# Changing a two-helix minibinder against a salmonid SPRY-associated protein

The starting design is a 67-residue minibinder whose two helices lie against a mostly loop-built surface of the target, a SPRY-associated domain-containing protein from Salmoninae (possibly just one domain of it). Nothing was measured in a lab: the structures are computed, and each effect is judged from the predicted interface.

Target: GFRSAAALCWTGESHCKLETLRLSGCLVTEEGCASLVSALRSNPSHLRELDLSYNHPGVSGVRLLSAGLEDPHCRLEKLKLSGCGVTEEGYASLVSALRSNPSHLRELDLSNNDLKDSGVKLLSAGLGNPHCKLETLRLSGCLVTEEGCASLVSALSSNPSHLRELDLSYNHPGDSGVRLLSAGLEDPHCRLEKLKYVEGLRQCSYQTCLTYQAS

Starting design: NYLEDYSKEMKALDDIHMMMLQEAKANEGDEGAMTEEEVNEFMDEMREEMFIKFQKKEEEEKKKKQQ

The predicted pose of the binder on its target:
């Protein structure tokens, strides 16, 4: 059955073996993030997936989480921060974590944050870093336009990009943004296997997914 | 200008999403209470409707500028 957030927090000490912590909509603030960072820094650290969607970590909370991701003991592979009011300062902190050595993070969900093209530019620089091993990036509903798409194409073409799945649904790429992304998929360094840029269009009743297979 | 209105509406939906998740947790087990999954699905539908609404508004604005 579903465990309460309070029960999961109680078992989050160094003896906790939980690999997945789902705290969506649990009123987690900066103080809560500090407690979660302790779990990420545990020796041994068992946590692999953390969902903090629809909470209020604040700039300080995101900074703390990012520092935790940089800790050598941290083994976190999946982080969800959908609808968390992440700011430009928060994105900069997360980019620092993406560049860490070693980086274990494979999936990052920043959906429903005001990322905009400036935030995408920051993330794109992080994706291009040799230590970044991110495979899945979800940026649904992030106010990304064609300029942000240009930045992402550059990152997708970077040697050693590991990104295989990119979700840009519910954004504003425009015809030019779509063309840029499509051209980027032709780059032999691009390993993208799934690109989502058309929303789940209930009125249009379909979703377009581009798949590239190097074989 | 319509992008500012769209962003404002989407932020309001984020707040509603958070409140509905809190309500679902507070009423867990109550008859008729929504689960977290049901809240997420409902809010995805609301976001899709809002996106389509402003997408149509953008298309109408483009047509007016051309003529």
């Amino acid at each position: 059955g579903f465990r309460s957030a309070a029960a999961l927090c109680w078992t989050g000490e160094s003896h906790c073996k939980l690999e997945t912590l789902r705290l969506s909509g649990c009123l987690v603030t900066e103080e809560g993030c500090a407690s979660l960072v302790s779990a990420l820094r545990s020796n041994p650290s068992h946590l692999r997936e953390l969902d903090l969607s629809y909470n209020h970590p604040g700039v300080s909370g995101v900074r703390l989480l990012s520092a935790g991701l940089e800790d050598p003991h941290c083994r976190l592979e999946k982080l969800k921060l959908s609808g968390c009011g992440v700011t430009e300062e928060g994105y900069a902190s997360l980019v620092s974590a993406l560049r860490s050595n070693p980086s274990h993070l494979r999936e990052l969900d920043l959906s429903n944050n005001d990322l905009k093209d400036s935030g995408v530019k920051l993330l794109s620089a992080g994706l291009g870093n040799p230590h970044c091993k991110l495979e899945t990036l979800r940026l649904s509903g992030c106010l990304v336009t064609e300029e942000g798409c240009a930045s992402l194409v550059s990152a997708l073409s970077s040697n050693p990009s590991h990104l295989r799945e990119l979700d840009l649904s519910y954004n504003h790429p425009g015809d030019s943004g779509v063309r840029l992304l499509s051209a980027g998929l032709e780059d032999p360094h691009c390993r993208l296997e799934k690109l989502k840029y058309v929303e789940g269009l209930r009125q249009c009743s379909y979703q377009t997914c581009l798949t590239y297979q190097a074989s | 200008n319509y992008l500012e209105d769209y962003s404002k509406e989407m932020k309001a939906l984020d707040d509603i999403h958070m409140m509905m998740l809190q309500e679902a947790k507070a009423n867990e087990g109550d008859e008729g209470a929504m689960t977290e999954e049901e809240v997420n699905e409902f809010m995805d539908e609301m976001r899709e409707e809002m996106f389509i609404k402003f997408q149509k508004k953008e298309e109408e604005e483009k047509k007016k500028k051309q003529q």

The binder's first helix runs from the target's His172 and Leu143, past its Asp114 and Tyr54, to its Ser24–Leu27 loop. The second helix sets the binder's Arg47, Glu48 and Phe51 against a stretch that includes the target's Tyr54, Asn112 and Tyr170. Each round changes the current lead, meaning the best design so far, and is compared with it.

## Round 1: Leu21 and Glu48

The binder gets asparagine in place of Leu21 and tyrosine in place of Glu48. The leucine rests on the target's Ser24, Gly25 and Tyr54, while the glutamate lies against the target's Tyr170 and holds its Arg202 by a salt bridge and a backbone hydrogen bond.

Predicted affinity decreases sharply, and both changes are dropped. The variant has no reliable pose. Losing either the nonpolar packing or the charge pair could be responsible, and this round cannot separate them.

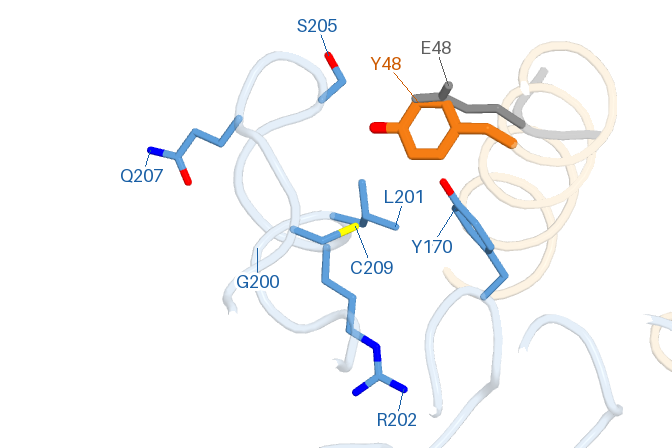
Tyrosine in place of Glu48 near the target's Tyr170 and Arg202, with the old side chain gray, the new one orange and target residues blue. Each close-up shows one of several predicted models, with close polar atoms joined by dashes; only those that persist from model to model count as bonds in the text.

## Round 2: Lys56

Next comes tyrosine in place of Lys56, a second-helix residue with no consistent target contact.

The predicted effect is neutral, so the lysine stays. The tyrosine finds no lasting partner either, which probably leaves its ring with nothing to contribute.

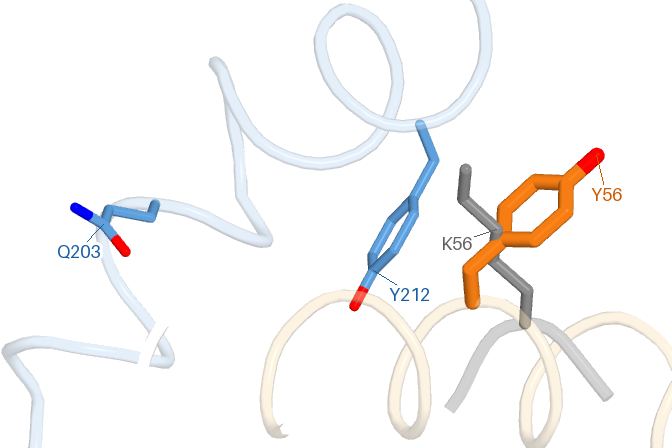
Tyrosine in place of Lys56, with the target's Gln203 and Tyr212.

## Round 3: Ile52

This round puts valine in place of Ile52, which only grazes the target's Arg202 from the second helix.

The two designs perform alike in silico, and the isoleucine is retained. The shorter valine loses that marginal contact, which apparently counts for little.

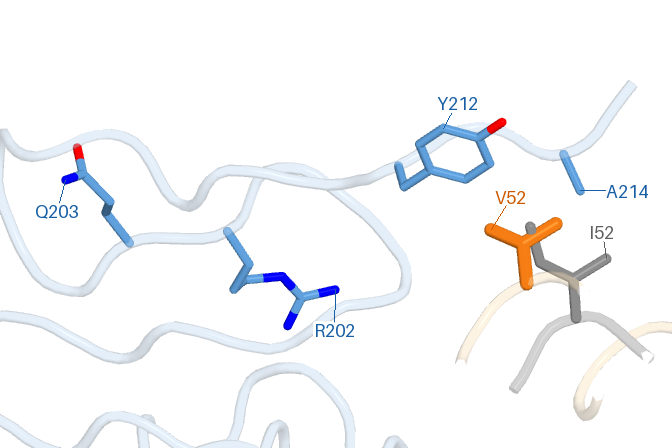
Valine in place of Ile52, near the target's Arg202, Gln203 and Tyr212.

## Round 4: Arg47

Here the change is tyrosine in place of Arg47, which reaches from the second helix to the target's Tyr54 and Asn112.

This is predicted to destabilize the complex severely and is discarded. No dependable pose emerges. Arginine offers a flexible chain ending in a flat, charged group that donates hydrogen bonds, and a rigid ring may be a poor substitute.

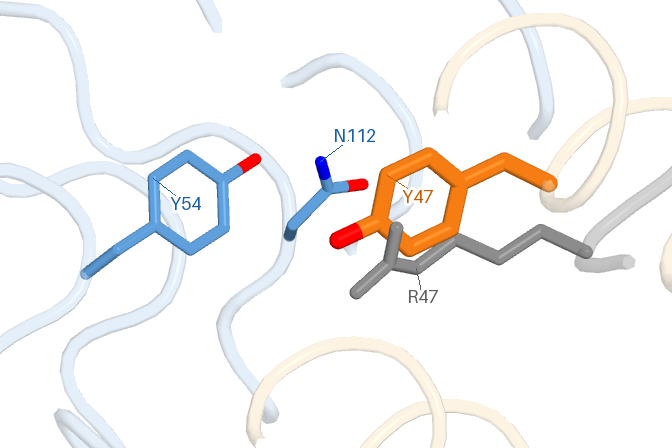
Tyrosine in place of Arg47, with the target's Tyr54 and Asn112.

## Round 5: Arg47

The same position now gets leucine in place of Arg47, the residue lying against the target's Tyr54 and Asn112.

The variant is predicted to bind far more weakly, and arginine remains. Again the binder cannot be placed with confidence. Since both an aromatic and an aliphatic replacement fare badly, the site probably needs arginine's reach or charged tip more than hydrophobic bulk.

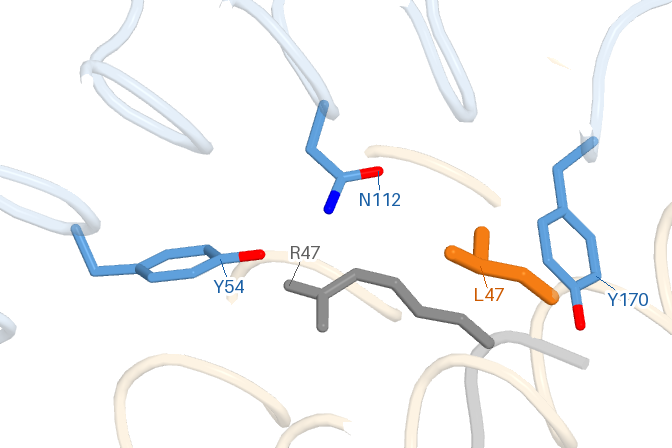
Leucine in place of Arg47, with the target's Tyr54, Asn112 and Tyr170.

## Round 6: Lys25

Near the end of the first helix, histidine goes in place of Lys25, which leans on the target's Cys26.

The predicted effect is positive, and this becomes the current lead. The histidine hydrogen-bonds to the backbone of the target's Ser24, and the binder's Met18 picks up the target's Asn55. A compact ring may hold a hydrogen bond to this loop more readily than a floppy lysine can.

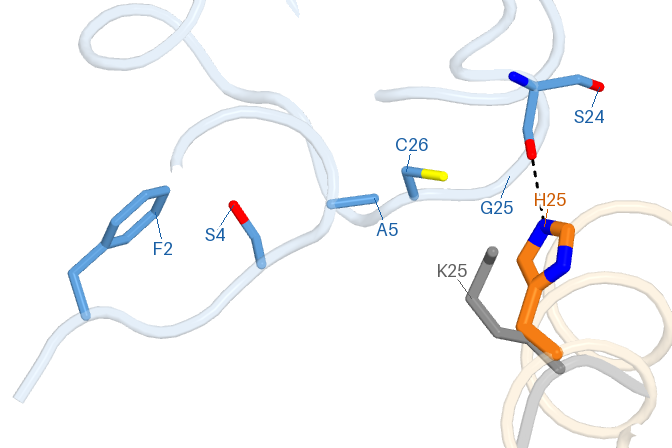
Histidine in place of Lys25, beside the target's Ser24, Gly25 and Cys26.

## Round 7: Glu36 and Phe51

The second helix takes alanine in place of Glu36 and leucine in place of Phe51. The glutamate sits near a like charge, the target's Asp51, and the phenylalanine nestles against the target's Tyr170, Asn171 and His172.

The pair underperforms badly in silico, so neither is kept. Alanine makes no stable contact, leucine retains only the target's Tyr170, and the binder's His25 gains the target's Cys26. Relieving charge repulsion should help in principle, which makes the lost aromatic packing the likelier cause, though the changes are not separated here.

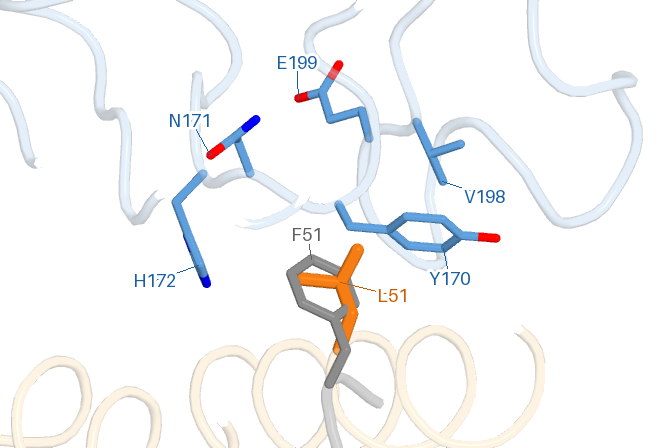
Leucine in place of Phe51, with the target's Tyr170, Asn171 and His172.

## Round 8: Leu21

This round tries glutamate in place of Leu21, which covers the target's Ser24, Gly25 and Tyr54.

Predicted affinity decreases steeply, and the leucine stays. No trustworthy pose is found. Covering a glycine and an aromatic ring suits a nonpolar side chain, whereas a carboxylate would have to shed water to sit there. A need for nonpolar packing would also fit the asparagine in round 1.

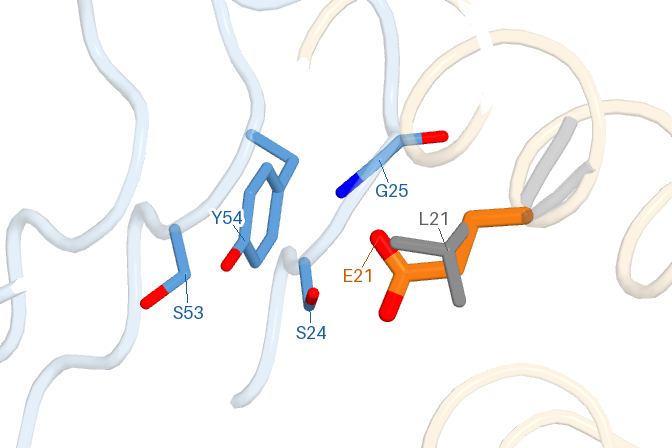
Glutamate in place of Leu21, laid onto the earlier design's pose beside the target's Ser24, Gly25 and Tyr54.

## Round 9: Ser7

Early in the first helix, lysine goes in place of Ser7, which hydrogen-bonds to the target's Asp114.

Predicted affinity is essentially unchanged, and serine is retained. The lysine lies on the target's Leu143 but approaches the like charge of its Lys116. The binder's Phe54 takes up the target's His172 as the binder's Leu3 and Tyr6 leave it, and the salt bridge from the binder's Lys11 to the target's Asp114 disappears. Gains and losses may roughly cancel.

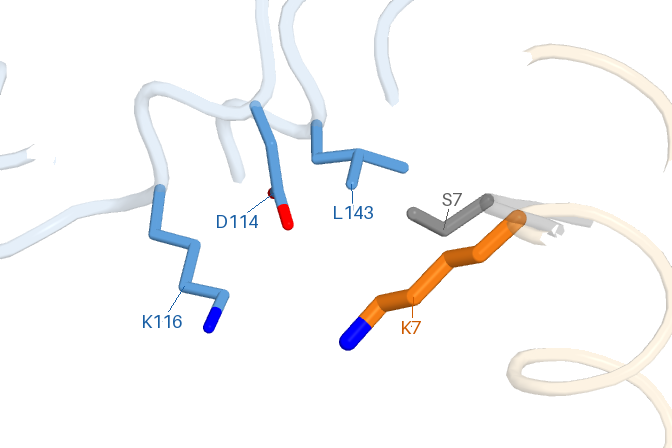
Lysine in place of Ser7, with the target's Asp114, Lys116 and Leu143.

## Round 10: Asp14

Midway along the first helix, the change is asparagine in place of Asp14, which just brushes the target's Tyr54, Gly83 and Asn112.

The variant is predicted to bind more tightly and takes over as the current lead. Asparagine settles on the target's Gly83 and hydrogen-bonds to the backbone of its Asn112, while the binder's Met10 gains the target's Asn112, Asn113 and Asp114. Some contacts lapse, including the binder's Lys11 salt bridge. The likely advantage is that an amide of nearly the same shape can donate a hydrogen bond and carries no charge to bury.

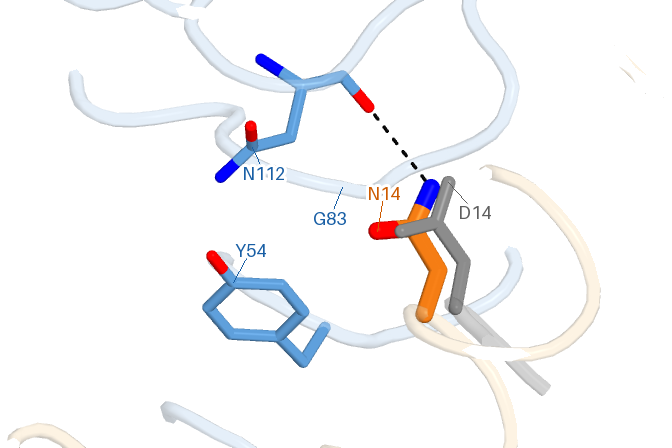
Asparagine in place of Asp14, with the target's Tyr54, Gly83 and Asn112.

## Round 11: Phe51

Now it is asparagine in place of Phe51, whose ring meets the target's Tyr170, Asn171 and His172.

The predicted effect is negative, so phenylalanine stays. Asparagine reaches only the target's Tyr170, and added first-helix contacts, including a restored Lys11 salt bridge, do not compensate. Leucine showed the same shrunken footprint, suggesting that a broad ring is needed to span this patch.

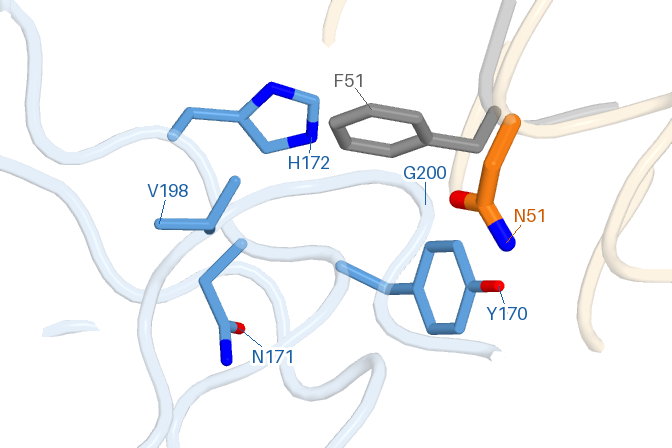
Asparagine in place of Phe51, with the target's Tyr170, Asn171 and His172.

## Round 12: Glu58

Late in the second helix, aspartate goes in place of Glu58, which touches and hydrogen-bonds to the target's His172.

The complex is predicted to be about as stable as before, and the current lead stands. The shorter aspartate loses the contact, so this peripheral hydrogen bond seems dispensable.

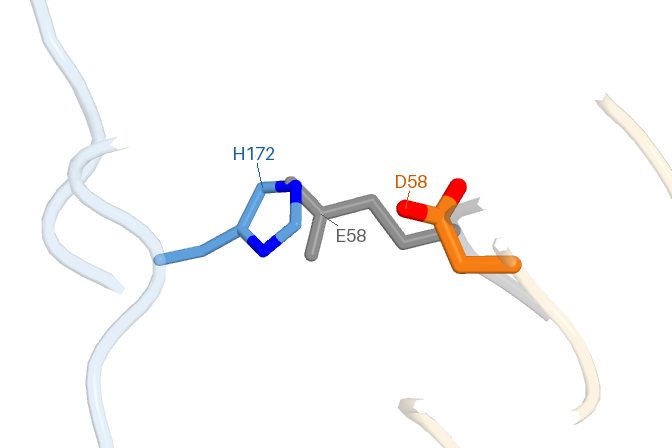
Aspartate in place of Glu58, with the target's His172.

## Round 13: Met10 and Glu58

This round combines tryptophan in place of Met10 with tyrosine in place of Glu58. The methionine lies across the target's Asn112, Asn113, Asp114 and Leu143, and the glutamate hydrogen-bonds to the target's His172.

The combination outperforms the current lead in silico, and both changes carry forward. Tryptophan fits against the target's Asn112, Gly141 and Tyr170, with hydrogen bonds to Asn112 and the Gly141 backbone. Tyrosine has no persistent contact. Nearby, the binder's Ser7 trades the target's Asp114 for its Leu143, and the binder's Tyr6 bonds to the target's Tyr170 backbone. The indole, a broad surface with a hydrogen-bond donor, is the more plausible contributor, but neither change is tested alone.

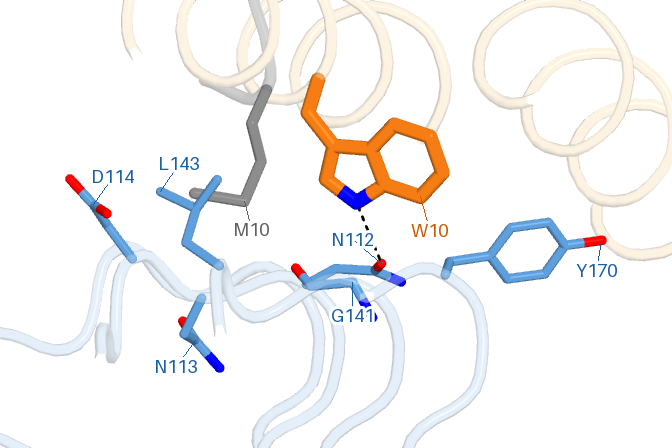
Tryptophan in place of Met10, with target residues including Asn112, Gly141 and Tyr170.

## Round 14: Phe54

The binder gets tyrosine in place of Phe54, a second-helix residue without a regular partner on the target.

No real difference in affinity is predicted, and phenylalanine is kept. The tyrosine also stays clear of the target, presumably leaving its hydroxyl nothing to bond with there.

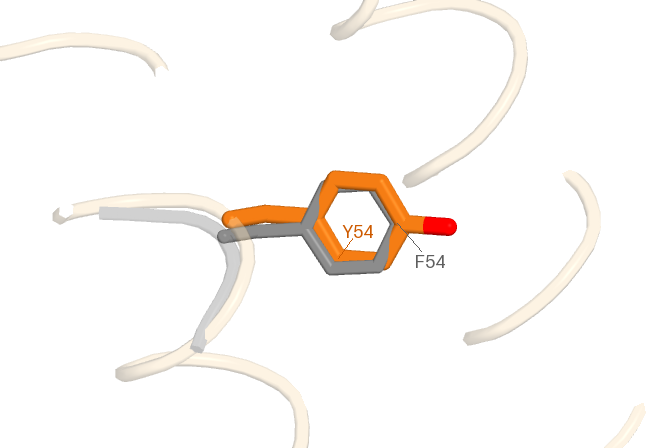
Tyrosine in place of Phe54, with no target residue close enough to be drawn.

## Round 15: Tyr6

Here phenylalanine goes in place of Tyr6, which rests on the target's Leu143 and His172 and hydrogen-bonds to its Tyr170 backbone.

The variant matches the current lead in silico and is not adopted. The packing survives without the hydrogen bond, while the binder's Gln55 and Lys56 lose contacts around the target's Gly200 and Leu201. These lost interactions appear to matter little.

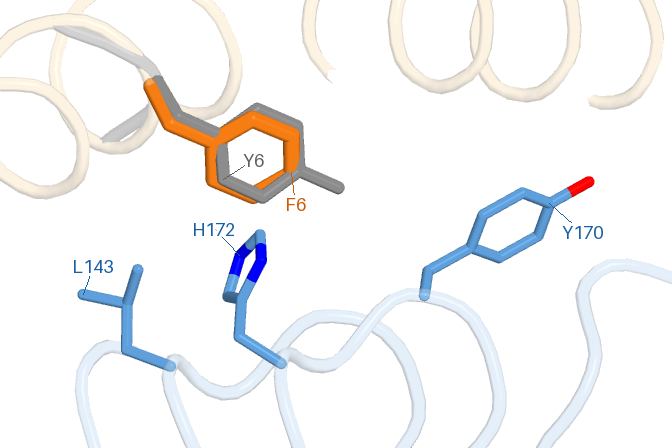
Phenylalanine in place of Tyr6, with the target's Leu143, Tyr170 and His172.

## Round 16: Tyr6

This time it is valine in place of Tyr6, the residue touching the target's Leu143, His172 and Tyr170 backbone.

The predicted effect is negligible, so tyrosine remains. Valine still reaches the target's Leu143 and His172, and neighbouring contacts reshuffle, with the binder's Ser7 returning to the target's Asp114. Modest nonpolar contact seems sufficient here, without the ring or hydroxyl.

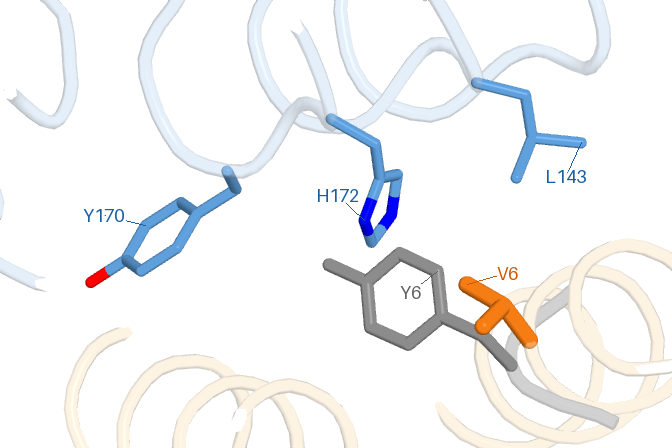
Valine in place of Tyr6, with the target's Leu143, Tyr170 and His172.

## What this target wants from a binder

The best design overall comes from round 13 and carries Trp10, Asn14, His25 and Tyr58. It far outperforms the starting design in silico, with a confidently modelled interface.

Final design: NYLEDYSKEWKALNDIHMMMLQEAHANEGDEGAMTEEEVNEFMDEMREEMFIKFQKKYEEEKKKKQQ

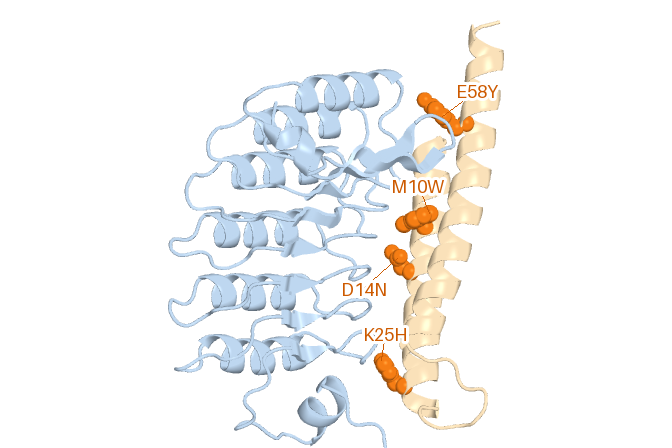
The whole final complex, with the target pale blue, the binder pale orange and side chains that differ from the start as orange spheres.

The predictions favor keeping three binder residues: nonpolar Leu21 over the target's Ser24, Gly25 and Tyr54, long, charged Arg47 at the target's Tyr54 and Asn112, and aromatic Phe51 across the target's Tyr170 and His172.

They also favor side chains that hydrogen-bond to the backbone of the target's loops: histidine at binder position 25 for Ser24, neutral asparagine at 14 for Asn112, and probably tryptophan at 10 for Gly141, although that change only appears together with Tyr58.

Binder positions 6, 7, 52, 54, 56 and 58 tolerate the replacements tried. What the predictions argue against is an acidic side chain at 14 or 21, a hydrophobic substitute for Arg47, and a smaller, nonaromatic residue at 51.